# Supplementary Note: Side-Chain Substitutions in a Three-Helix Minibinder Against an HNH Endonuclease Motif Protein

## The target and its site

The target was an HNH endonuclease signature motif containing protein from Nocardioides; the sequence used may be one domain of it. HNH motifs are histidine-rich elements found in many enzymes that cut DNA.

Target sequence: IDLNEHRWNHGHDPTPLLREQVNLTHPTCVFSHCTRPSRSCDADHIIEHDQGGPTCSCNLAPLCRHHHRLKTHGGWTYQRTAARVFRWTSPHGHMYINDLTHQRHT

The binder was a 78-residue minibinder made of three helices.

Starting binder sequence: SAALERRLLRENAEEARRQTILTLDSIEALGGSSPEEFARILMAPDEEENEEEREYSILWRAIVRMALRMYLIRKANQ

Co-folded model of the target and the binder:
């Protein structure tokens, strides 16, 4: 699978191939300090789908169910600032950089 | 079981400590008049779990409970 290919689809849910690309690009949940394998995660829209966020390889990242709930209900937001770098902002405005560029495959 | 929870906390101590601090931020910001109810929302079960996923959910609920306890202790001391 070519991880540099931009894949997308019209609907909310990624195709199996797009989901596989997301999981291979990001081996774990992208929340700060999380190591949950991406196969156990939801594919989350970085820009929300209901706000126009595309279902594509550049706008999807894996979040485990629990960190997905912390984002949805706990006031956390995030942005993808580079291919494997995510900036998380707490509800108090504290910023945490999750730099995954050197993450090992396991 | 309490024994399984204790083992998971021991085996994941660094991650648990860091996640507790991050979860506490949310409870402080959004817990409002019922931080206990807010914590229950964060701990809501996911019923489609294999054994590995169940163990992680046990760990996560322990993390949320620790964050809630820290919040309540801080409030009691103010």
């Amino acid at each position: 699978i070519d991880l540099n290919e931009h894949r997308w689809n019209h609907g909310h849910d990624p195709t199996p191939l797009l989901r596989e690309q997301v999981n291979l690009t990001h081996p774990t949940c992208v929340f700060s300090h999380c190591t949950r394998p991406s196969r156990s995660c939801d594919a989350d829209h970085i820009i929300e789908h209901d706000q126009g966020g595309p279902t594509c390889s550049c706008n999807l990242a894996p979040l485990c169910r629990h960190h997905h709930r912390l984002k949805t209900h706990g006031g956390w937001t995030y942005q993808r600032t580079a291919a494997r770098v995510f900036r998380w902002t707490s509800p108090h405005g504290h910023m945490y950089i999750n730099d995954l560029t050197h993450q090992r495959h396991t | 079981s309490a024994a399984l929870e204790r083992r998971l906390l021991r085996e994941n101590a660094e991650e648990a400590r860091r996640q507790t601090i991050l979860t506490l931020d949310s409870i402080e910001a959004l817990g409002g008049s019922s931080p206990e109810e807010f914590a229950r929302i964060l701990m809501a079960p996911d019923e489609e779990e294999n054994e590995e996923e169940r163990e992680y959910s046990i760990l996560w609920r322990a993390i949320v409970r620790m964050a809630l306890r820290m919040y309540l202790i801080r409030k009691a001391n103010q």

All structures and binding outcomes described here were computed by a structure prediction model; none was measured.

The site combined several histidines (His33, His66, His67, His73, His92), a basic patch (Arg36, Arg65, Arg69) and an aromatic cluster (Phe31, Trp76, Tyr96). In the starting model, binder helix 1 ran along the aromatic cluster and the loops at Ser32–His33, Gly74 and Pro91–His92. Helix 2 and the loop after it covered Arg65, Arg69, Leu70 and His73, and helix 3 lay near Arg36, Cys64, His66 and His67.

Each variant below was compared with the best design up to that point, called the parent.

## Helix 1, helix 2 and the basic patch

The first variant carried glycine in place of Glu28, alanine in place of Ile41 and serine in place of Pro45. Binding to the target was predicted to be severely impaired, and the parent was kept. In the parent, Ile41 rested against target His73, while Glu28 and Pro45 made only slight contact with His92 and Arg69. The model could not place the variant reliably, so its new contacts are unknown. Alanine's smaller side chain probably offered less surface to His73, but the three changes were not separated.

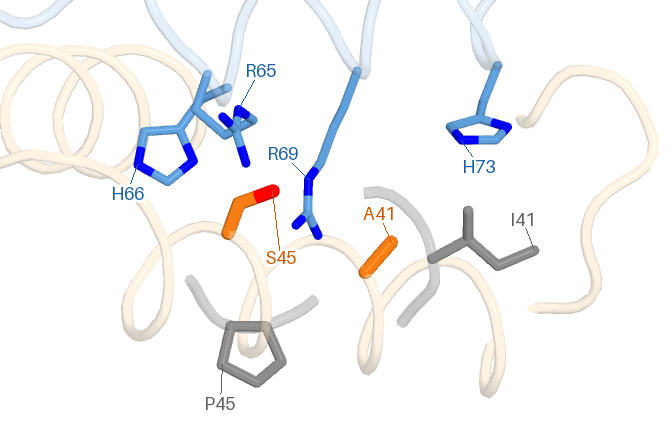
Alanine in place of Ile41 and serine in place of Pro45, laid onto the earlier design's pose, with the old side chains gray, the new ones orange and target residues Arg65, His66, Arg69 and His73 blue. In every panel, a dashed line is a polar contact in that particular model; the text goes by what most predictions agree on, which may be fewer bonds.

The next variant had leucine in place of Asp25, arginine in place of Glu28 and leucine in place of Ala29. Modelled against the target, it showed a large loss in affinity and was dropped. Asp25 had hydrogen-bonded to target Ser90 and His92, and Ala29 had sat against Pro91. No reliable pose was returned. Leucine's side chain cannot hydrogen-bond, which may have cost the Asp25 contacts.

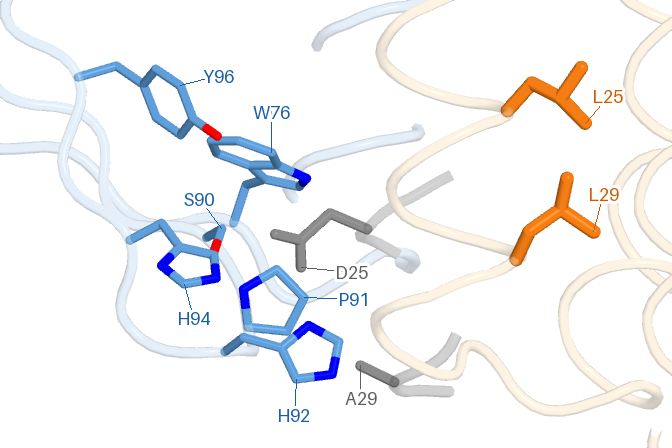
Leucine in place of Asp25 and of Ala29, laid onto the earlier design's pose, near target residues Ser90, Pro91 and His92.

With arginine in place of Gln19, leucine in place of Ala44 and serine in place of Glu52, the binder was predicted to underperform the parent by a wide margin, and the parent stood. Arg19 kept a hydrogen bond to target His67 but lost Phe31 and the backbone of Ser32. Leu44 retained its backbone hydrogen bond to Arg69. Ser52 had no steady contact where Glu52 had formed a salt bridge with Arg39; an uncharged serine cannot replace that pairing, a plausible part of the loss.

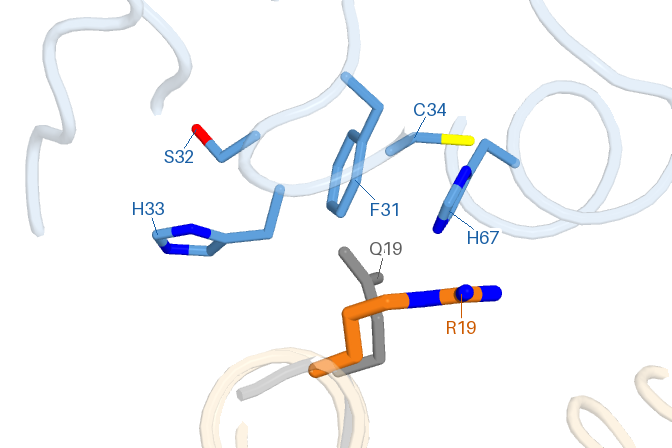
Arginine in place of Gln19, near target residues Phe31, Ser32, His33 and His67.

The binder bearing histidine in place of Asp25, asparagine in place of Leu42 and histidine in place of Trp60 was predicted to stick to the target far worse than the parent, which was retained. These positions had met Ser90, Pro91 and His92 (Asp25), Leu70 (Leu42), and His66 and His67 (Trp60). The variant had no dependable pose. One likely factor is that polar asparagine suits greasy Leu70 less well than leucine does.

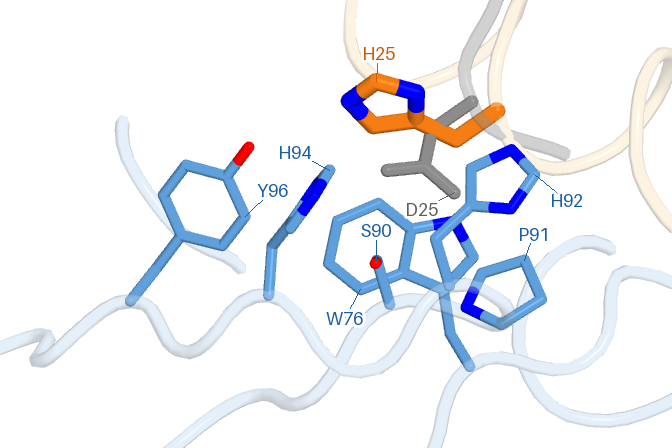
Histidine in place of Asp25, near target residues Ser90, Pro91 and His92.

Another variant combined lysine in place of Glu28, serine in place of Leu42 and lysine in place of Glu52. Its predicted binding was severely impaired, so none of the three was carried forward. Lys28 still grazed His92, but Ser42 lost its hold on Leu70 and touched His66 and Arg69 only lightly. Lys52 lost the salt bridge with Arg39 and lay near Arg36, where like charges would be expected to repel. Elsewhere, Asp25 gave up Pro91 and its hydrogen bond to His92, and Ser26 its bond to the Gly74 backbone. New contacts from Ala29 to His92 and from Phe38 to Leu70 did not compensate.

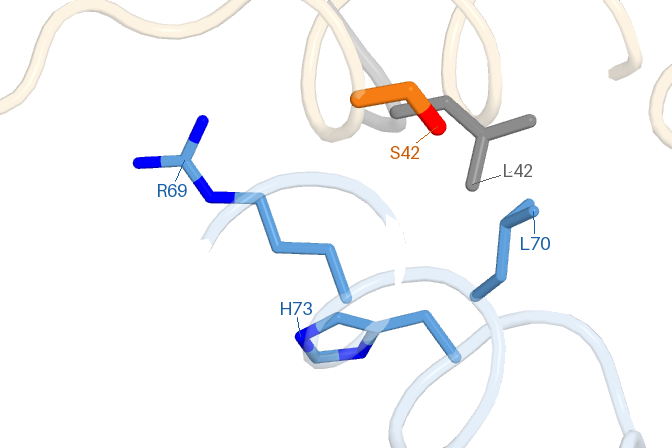
Serine in place of Leu42, near target residues Arg69, Leu70 and His73.

Tyrosine in place of Gln19, phenylalanine in place of Ile41 and serine in place of Leu42 were then modelled together: a large predicted loss in affinity, with the parent unchanged. Gln19 had bridged Phe31, Ser32 and His67, Ile41 had met His73, and Leu42 had met Leu70. No trustworthy pose emerged. Small, polar serine probably left Leu70 poorly covered, though the larger rings at 19 and 41 may also have contributed.

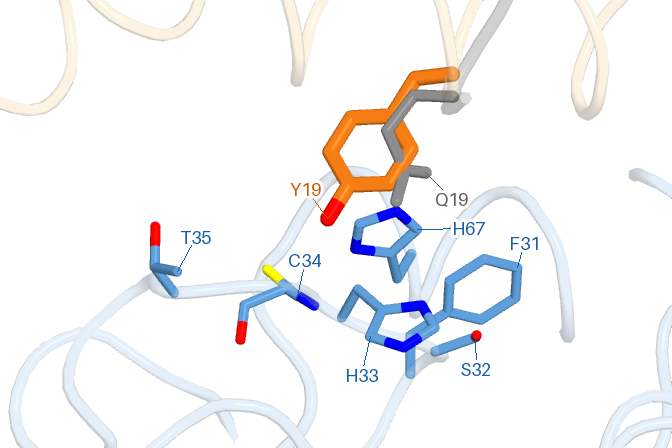
Tyrosine in place of Gln19, near target residues Phe31, Ser32, His33 and His67.

## The His33 edge of helix 1

With asparagine in place of Glu15 as the only substitution, the binder was predicted to outbind the parent, and it became the new parent. Glu15 had only skimmed target His33, Cys34 and Thr35, whereas Asn15 settled against His33. Gln19 also came to rest on His33, though it lost its hydrogen bond to the Ser32 backbone, and Ala29 reached His92. The smaller, uncharged side chain may fit more closely beside His33.

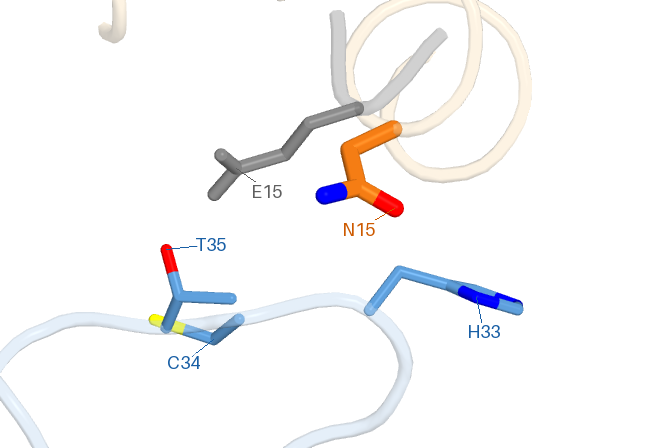
Asparagine in place of Glu15, near target residues His33, Cys34 and Thr35.

Asparagine in place of Gln19, tested alone on that parent, was predicted to stick to the target worse, and Gln19 stayed. Gln19 had hydrogen-bonded to the His33 backbone and to His67 while lying against His33; Asn19 kept only the His67 bond. Ala29 also lost His92. The shorter side chain probably offered less surface to His33.

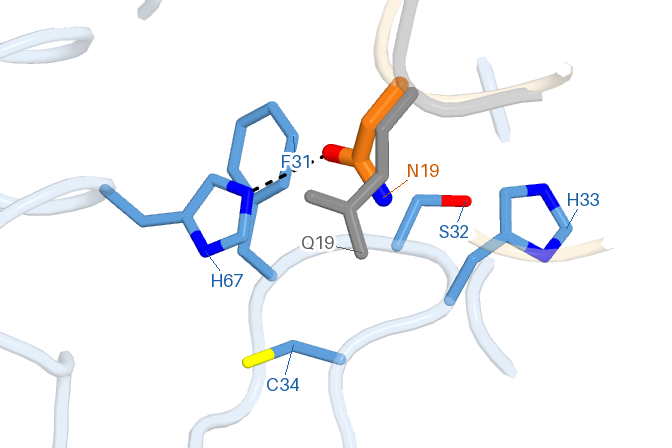
Asparagine in place of Gln19, near target residues Phe31, Ser32, His33 and His67.

The following variant had methionine in place of Arg18, valine in place of Leu30 and arginine in place of Met70. Binding was predicted to be improved, and all three were carried forward. Met18 still covered His33 and Val30 still met Gly74, while Arg70, like Met70 before it, had no steady contact with the target. Phe38 gained Gly74 and Ala29 lost His92. Uncharged methionine may be the more comfortable neighbor for His33, but the contacts scarcely changed and do not show which substitution helped.

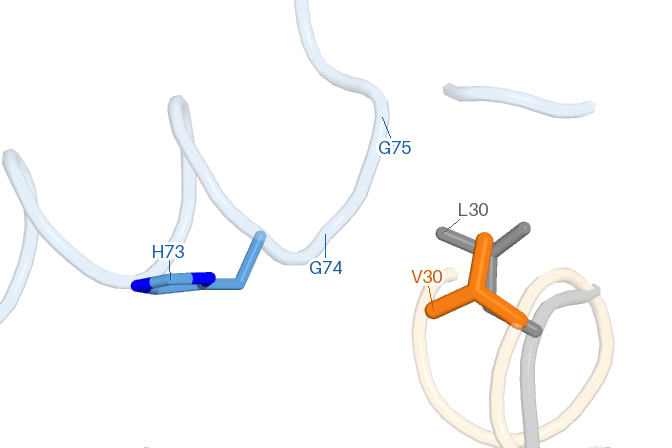
Valine in place of Leu30, near target residues His73, Gly74 and Gly75.

## The aromatic cluster and the helix 3 face

Serine in place of Leu22, asparagine in place of Asp46 and aspartate in place of Ser57, modelled as a set, gave a large predicted loss in affinity, and the parent was kept. Leu22 had filled the space against target Phe31, Trp76 and Tyr96; Ser22 made only a backbone hydrogen bond to His92. Asn46 replaced salt bridges to Arg65 and Arg69 with one hydrogen bond to Arg65, and Asp57 kept its bond to His66. Gln19 lost the His33 backbone, and Asp25 lost Ser90 and His92, against one new backbone bond from Leu42 to Arg69. Serine is probably too small and polar to serve the aromatic cluster.

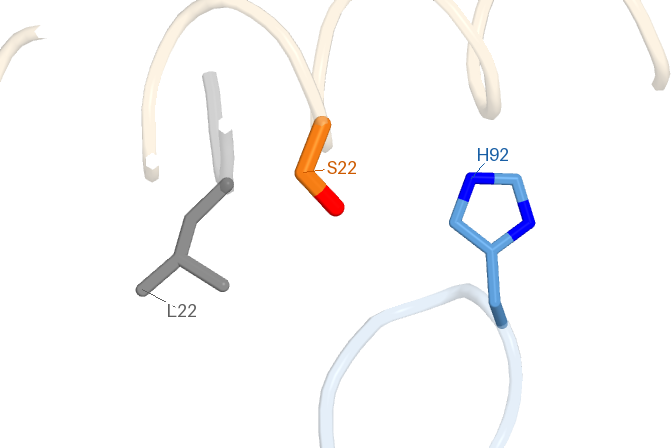
Serine in place of Leu22, with the old binder laid onto the new pose, near target residue His92.

With leucine in place of Met18, lysine in place of Ser57 and arginine in place of Trp60, the binder was predicted to fall far short of the parent, which remained in use. Met18 had touched His33, Ser57 had hydrogen-bonded to His66, and Trp60 had spread across His66, His67 and Leu70. The new pose was unreliable. Losing tryptophan's broad aromatic surface is a likely, though unisolated, cause.

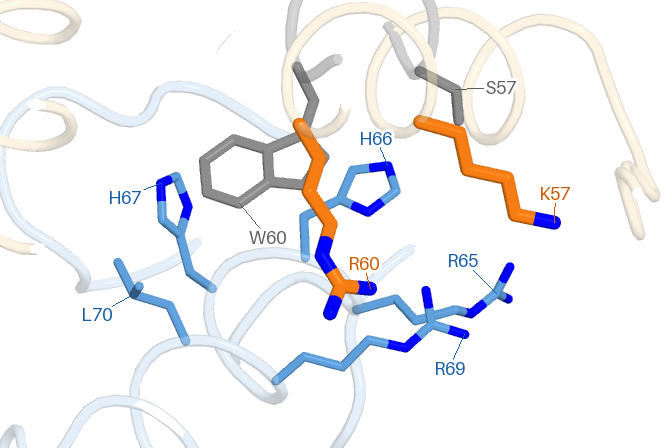
Arginine in place of Trp60 and lysine in place of Ser57, laid onto the earlier design's pose, near target residues His66, His67 and Leu70.

The binder bearing leucine in place of Ala29, aspartate in place of Ala44 and aspartate in place of Glu53 was predicted to stick about as well as the parent; it was not adopted. Leu29 still met Pro91. Asp44 lost the backbone hydrogen bond to Arg69, but Asp53 formed a salt bridge with Arg36, as expected for opposite charges. Asp25 and Ile41 added backbone bonds to His92 and Arg69. These gains and losses may have offset one another.

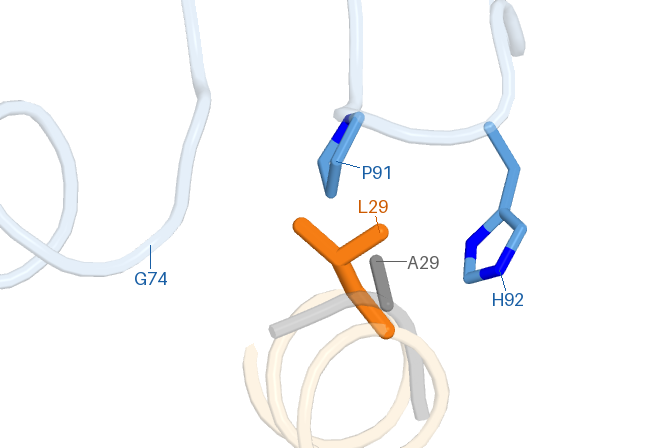
Leucine in place of Ala29, near target residues Gly74, Pro91 and His92.

Leucine in place of Ser57 was a single substitution, and binding was predicted to be impaired, leaving Ser57 in the parent. Ser57 had hydrogen-bonded to His66, which Leu57 only brushed. A new salt bridge between Glu53 and Arg36 did not make up the difference. Leucine's inability to form that hydrogen bond is the simplest explanation.

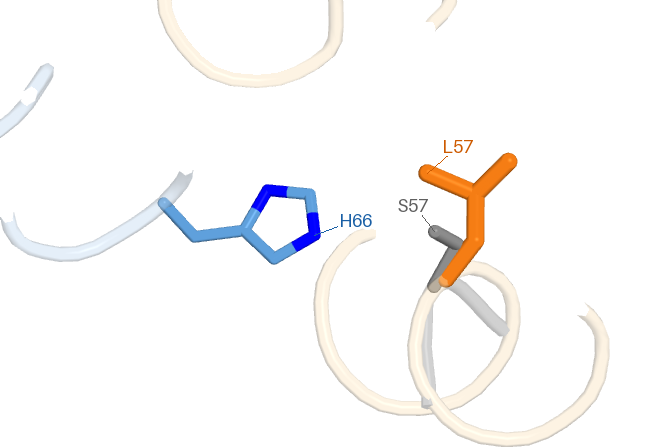
Leucine in place of Ser57, near target residue His66.

Next came asparagine in place of Gln19, glutamate in place of Ala29 and phenylalanine in place of Tyr56, with a predicted loss in affinity and no change of parent. Asn19 kept its hydrogen bonds to the His33 backbone and His67 but no longer lay against His33. Glu29 held Pro91 and added His92, and Glu53 paired with Arg36. Phe56 kept Arg36 but lost Cys64 and His66. Without tyrosine's polar hydroxyl, phenylalanine may suit this mixed surface less well, but the contributions cannot be divided.

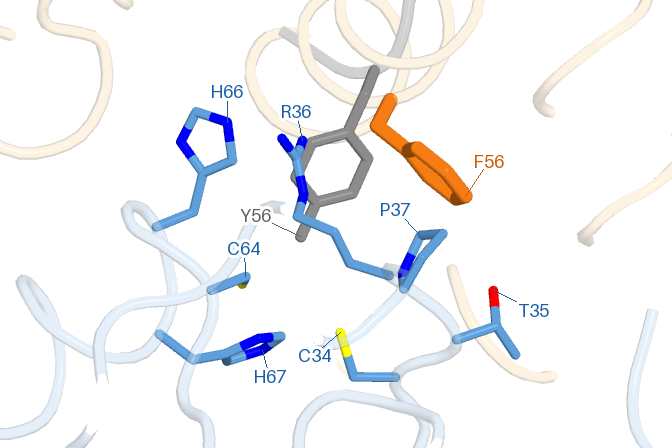
Phenylalanine in place of Tyr56, near target residues Arg36, Cys64 and His66.

## Helix 1 against Trp76 and Gly74

With aspartate in place of Leu22, isoleucine in place of Leu42 and threonine in place of Glu53, the binder was predicted to underperform the parent badly, and the parent stood. Asp22 hydrogen-bonded to Ser90, His94 and Tyr96 and still touched Trp76, but lost Phe31. Ile42 made only light contact around Leu70, and Thr53 grazed Arg36 as Glu53 had. The whole pose shifted: Gln19 lost the His33 backbone and His67, and Asp25 lost Ser90. A charged group probably fits poorly where leucine had met aromatic rings.

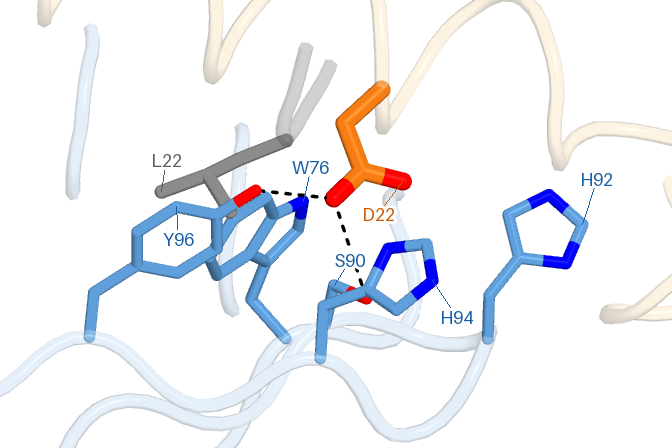
Aspartate in place of Leu22, with the old binder laid onto the new pose, near target residues Trp76, Ser90, His94 and Tyr96.

Asparagine in place of Glu28, alone, was predicted to bind about as well as the parent and was not carried forward. Either side chain made only slight contact with His92, so little appeared to depend on the negative charge here.

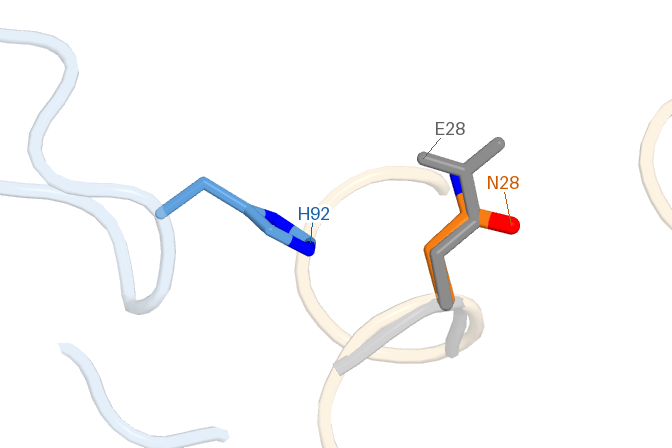
Asparagine in place of Glu28, near target residue His92.

Isoleucine in place of Leu22, valine in place of Ser26 and methionine in place of Leu42 left predicted binding severely impaired, and the parent was retained. Ile22 kept all three aromatic contacts, and Met42 touched Arg69, Leu70 and His73. Val26 met Leu70, Gly74 and Trp76 but lost Ser26's hydrogen bonds to the Gly74 backbone and to Trp76, which valine's side chain cannot form. Asp25 lost Pro91, while Gln19 gained the Ser32 backbone and Ala29 gained His92. The missing Ser26 bonds are a plausible cause, though the contacts do not fully explain so large a drop.

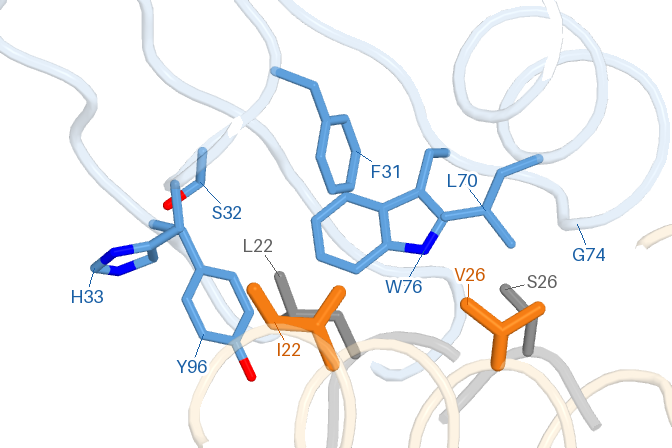
Isoleucine in place of Leu22 and valine in place of Ser26, near target residues Phe31, Gly74, Trp76 and Tyr96.

A further variant placed asparagine at Gln19, tyrosine at Leu22 and arginine at Ile41. Modelled against the target, it showed a gain in affinity, and all three became part of the parent. Tyr22 kept Phe31, Trp76 and Tyr96, added Ser32, and hydrogen-bonded to Ser32 and His33, with a backbone bond to Trp76. Asn19 again lost its contact with the face of His33 but kept both hydrogen bonds. Arg41 still touched His73 and now hydrogen-bonded to it. Thr23 reached His66, Leu42 made a backbone bond to Arg69, and Tyr56 bonded to the Arg65 backbone, while Ser57 lost His66. Tyrosine's aromatic ring and polar hydroxyl plausibly suit this area, but the gain belongs to the set.

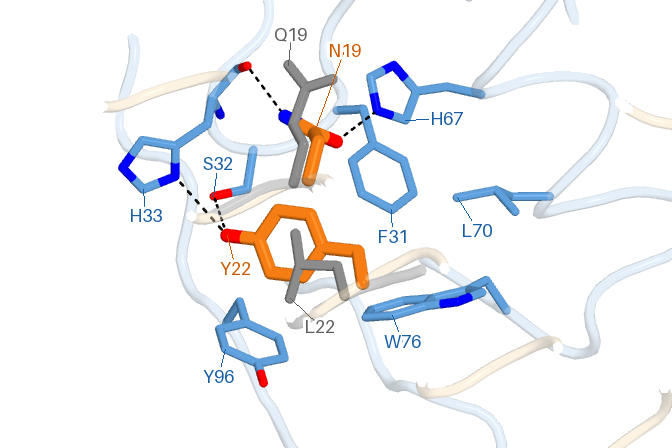
Tyrosine in place of Leu22 and asparagine in place of Gln19, near target residues Phe31, Ser32, His33, Trp76 and Tyr96.

## Helix 3 at Arg36 and His66

Tyrosine in place of Phe38, alanine in place of Glu52 and leucine in place of Tyr56 were predicted to make the binder stick far worse than the parent, and none was kept. Phe38 had covered His73 and Gly74, and Glu52 had lightly touched Arg36 and Ser40. Tyr56 had rested on Arg36 and Cys64 and hydrogen-bonded to the backbone of Arg65 and His66. No reliable pose was obtained. Leucine cannot make Tyr56's side-chain hydrogen bonds, a probable contributor.

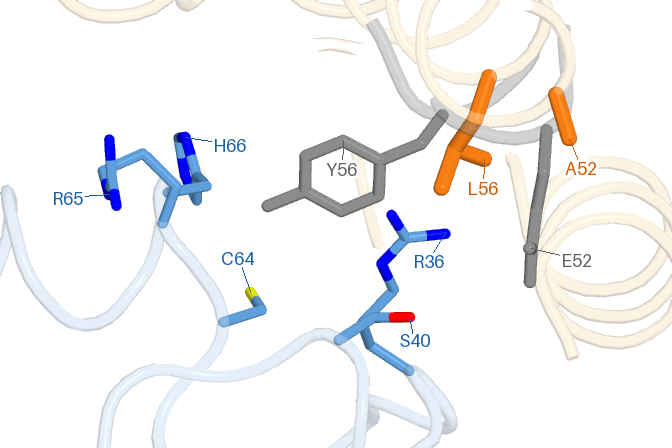
Leucine in place of Tyr56 and alanine in place of Glu52, laid onto the earlier design's pose, near target residues Arg36, Cys64, Arg65 and His66.

## The final complex

The best design overall was therefore the variant with Asn19, Tyr22 and Arg41, which also carried Asn15, Met18, Val30 and Arg70 from earlier rounds. It was predicted to bind far better than the starting design, with a confidently modelled interface.

Final binder sequence: SAALERRLLRENAENARMNTIYTLDSIEAVGGSSPEEFARRLMAPDEEENEEEREYSILWRAIVRMALRRYLIRKANQ

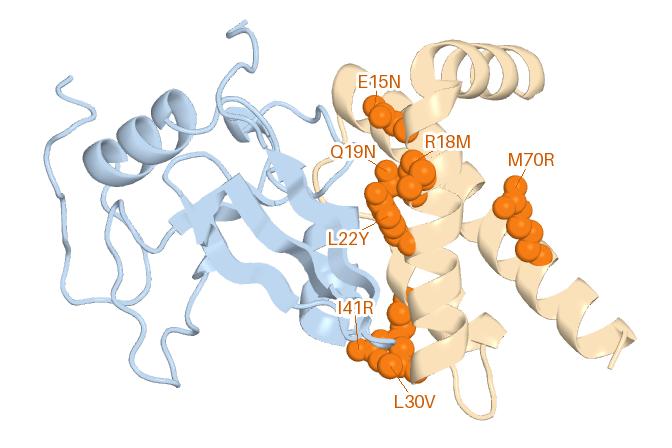
The whole final complex, with the target pale blue, the binder pale orange and the side chains that differ from the start shown as orange spheres.

## What this target wants from a binder

The predictions favor an aromatic side chain with a polar group at binder position 22, facing Phe31, Trp76 and Tyr96. Serine and aspartate there accompanied large losses; so did isoleucine, although it kept the contacts. Beside His33, they favor small or uncharged side chains: asparagine at 15, which helped on its own, and methionine at 18, which helped within a set. Position 19 depends on context, since asparagine was worse alone but acceptable alongside Tyr22 and Arg41.

Asp25 and Ser26 are best left as hydrogen-bonding residues for Ser90, His92, Gly74 and Trp76. Leu42 is best kept, as every replacement came with a large loss, always in company. At position 41, arginine appeared in a successful set, while alanine and phenylalanine appeared in failed ones. Acidic Asp46 suits Arg65 and Arg69.

On helix 3, Tyr56 and Trp60 supply aromatic surface near Arg36, Cys64, His66 and His67, and all their replacements coincided with losses. Leucine at 57 was harmful by itself. Replacing Glu52, particularly with lysine near the target's arginines, is also best avoided, though it was never tested alone. Positions 28 and 29 are more forgiving: asparagine at 28 was neutral alone, and leucine at 29 was tolerated in one set.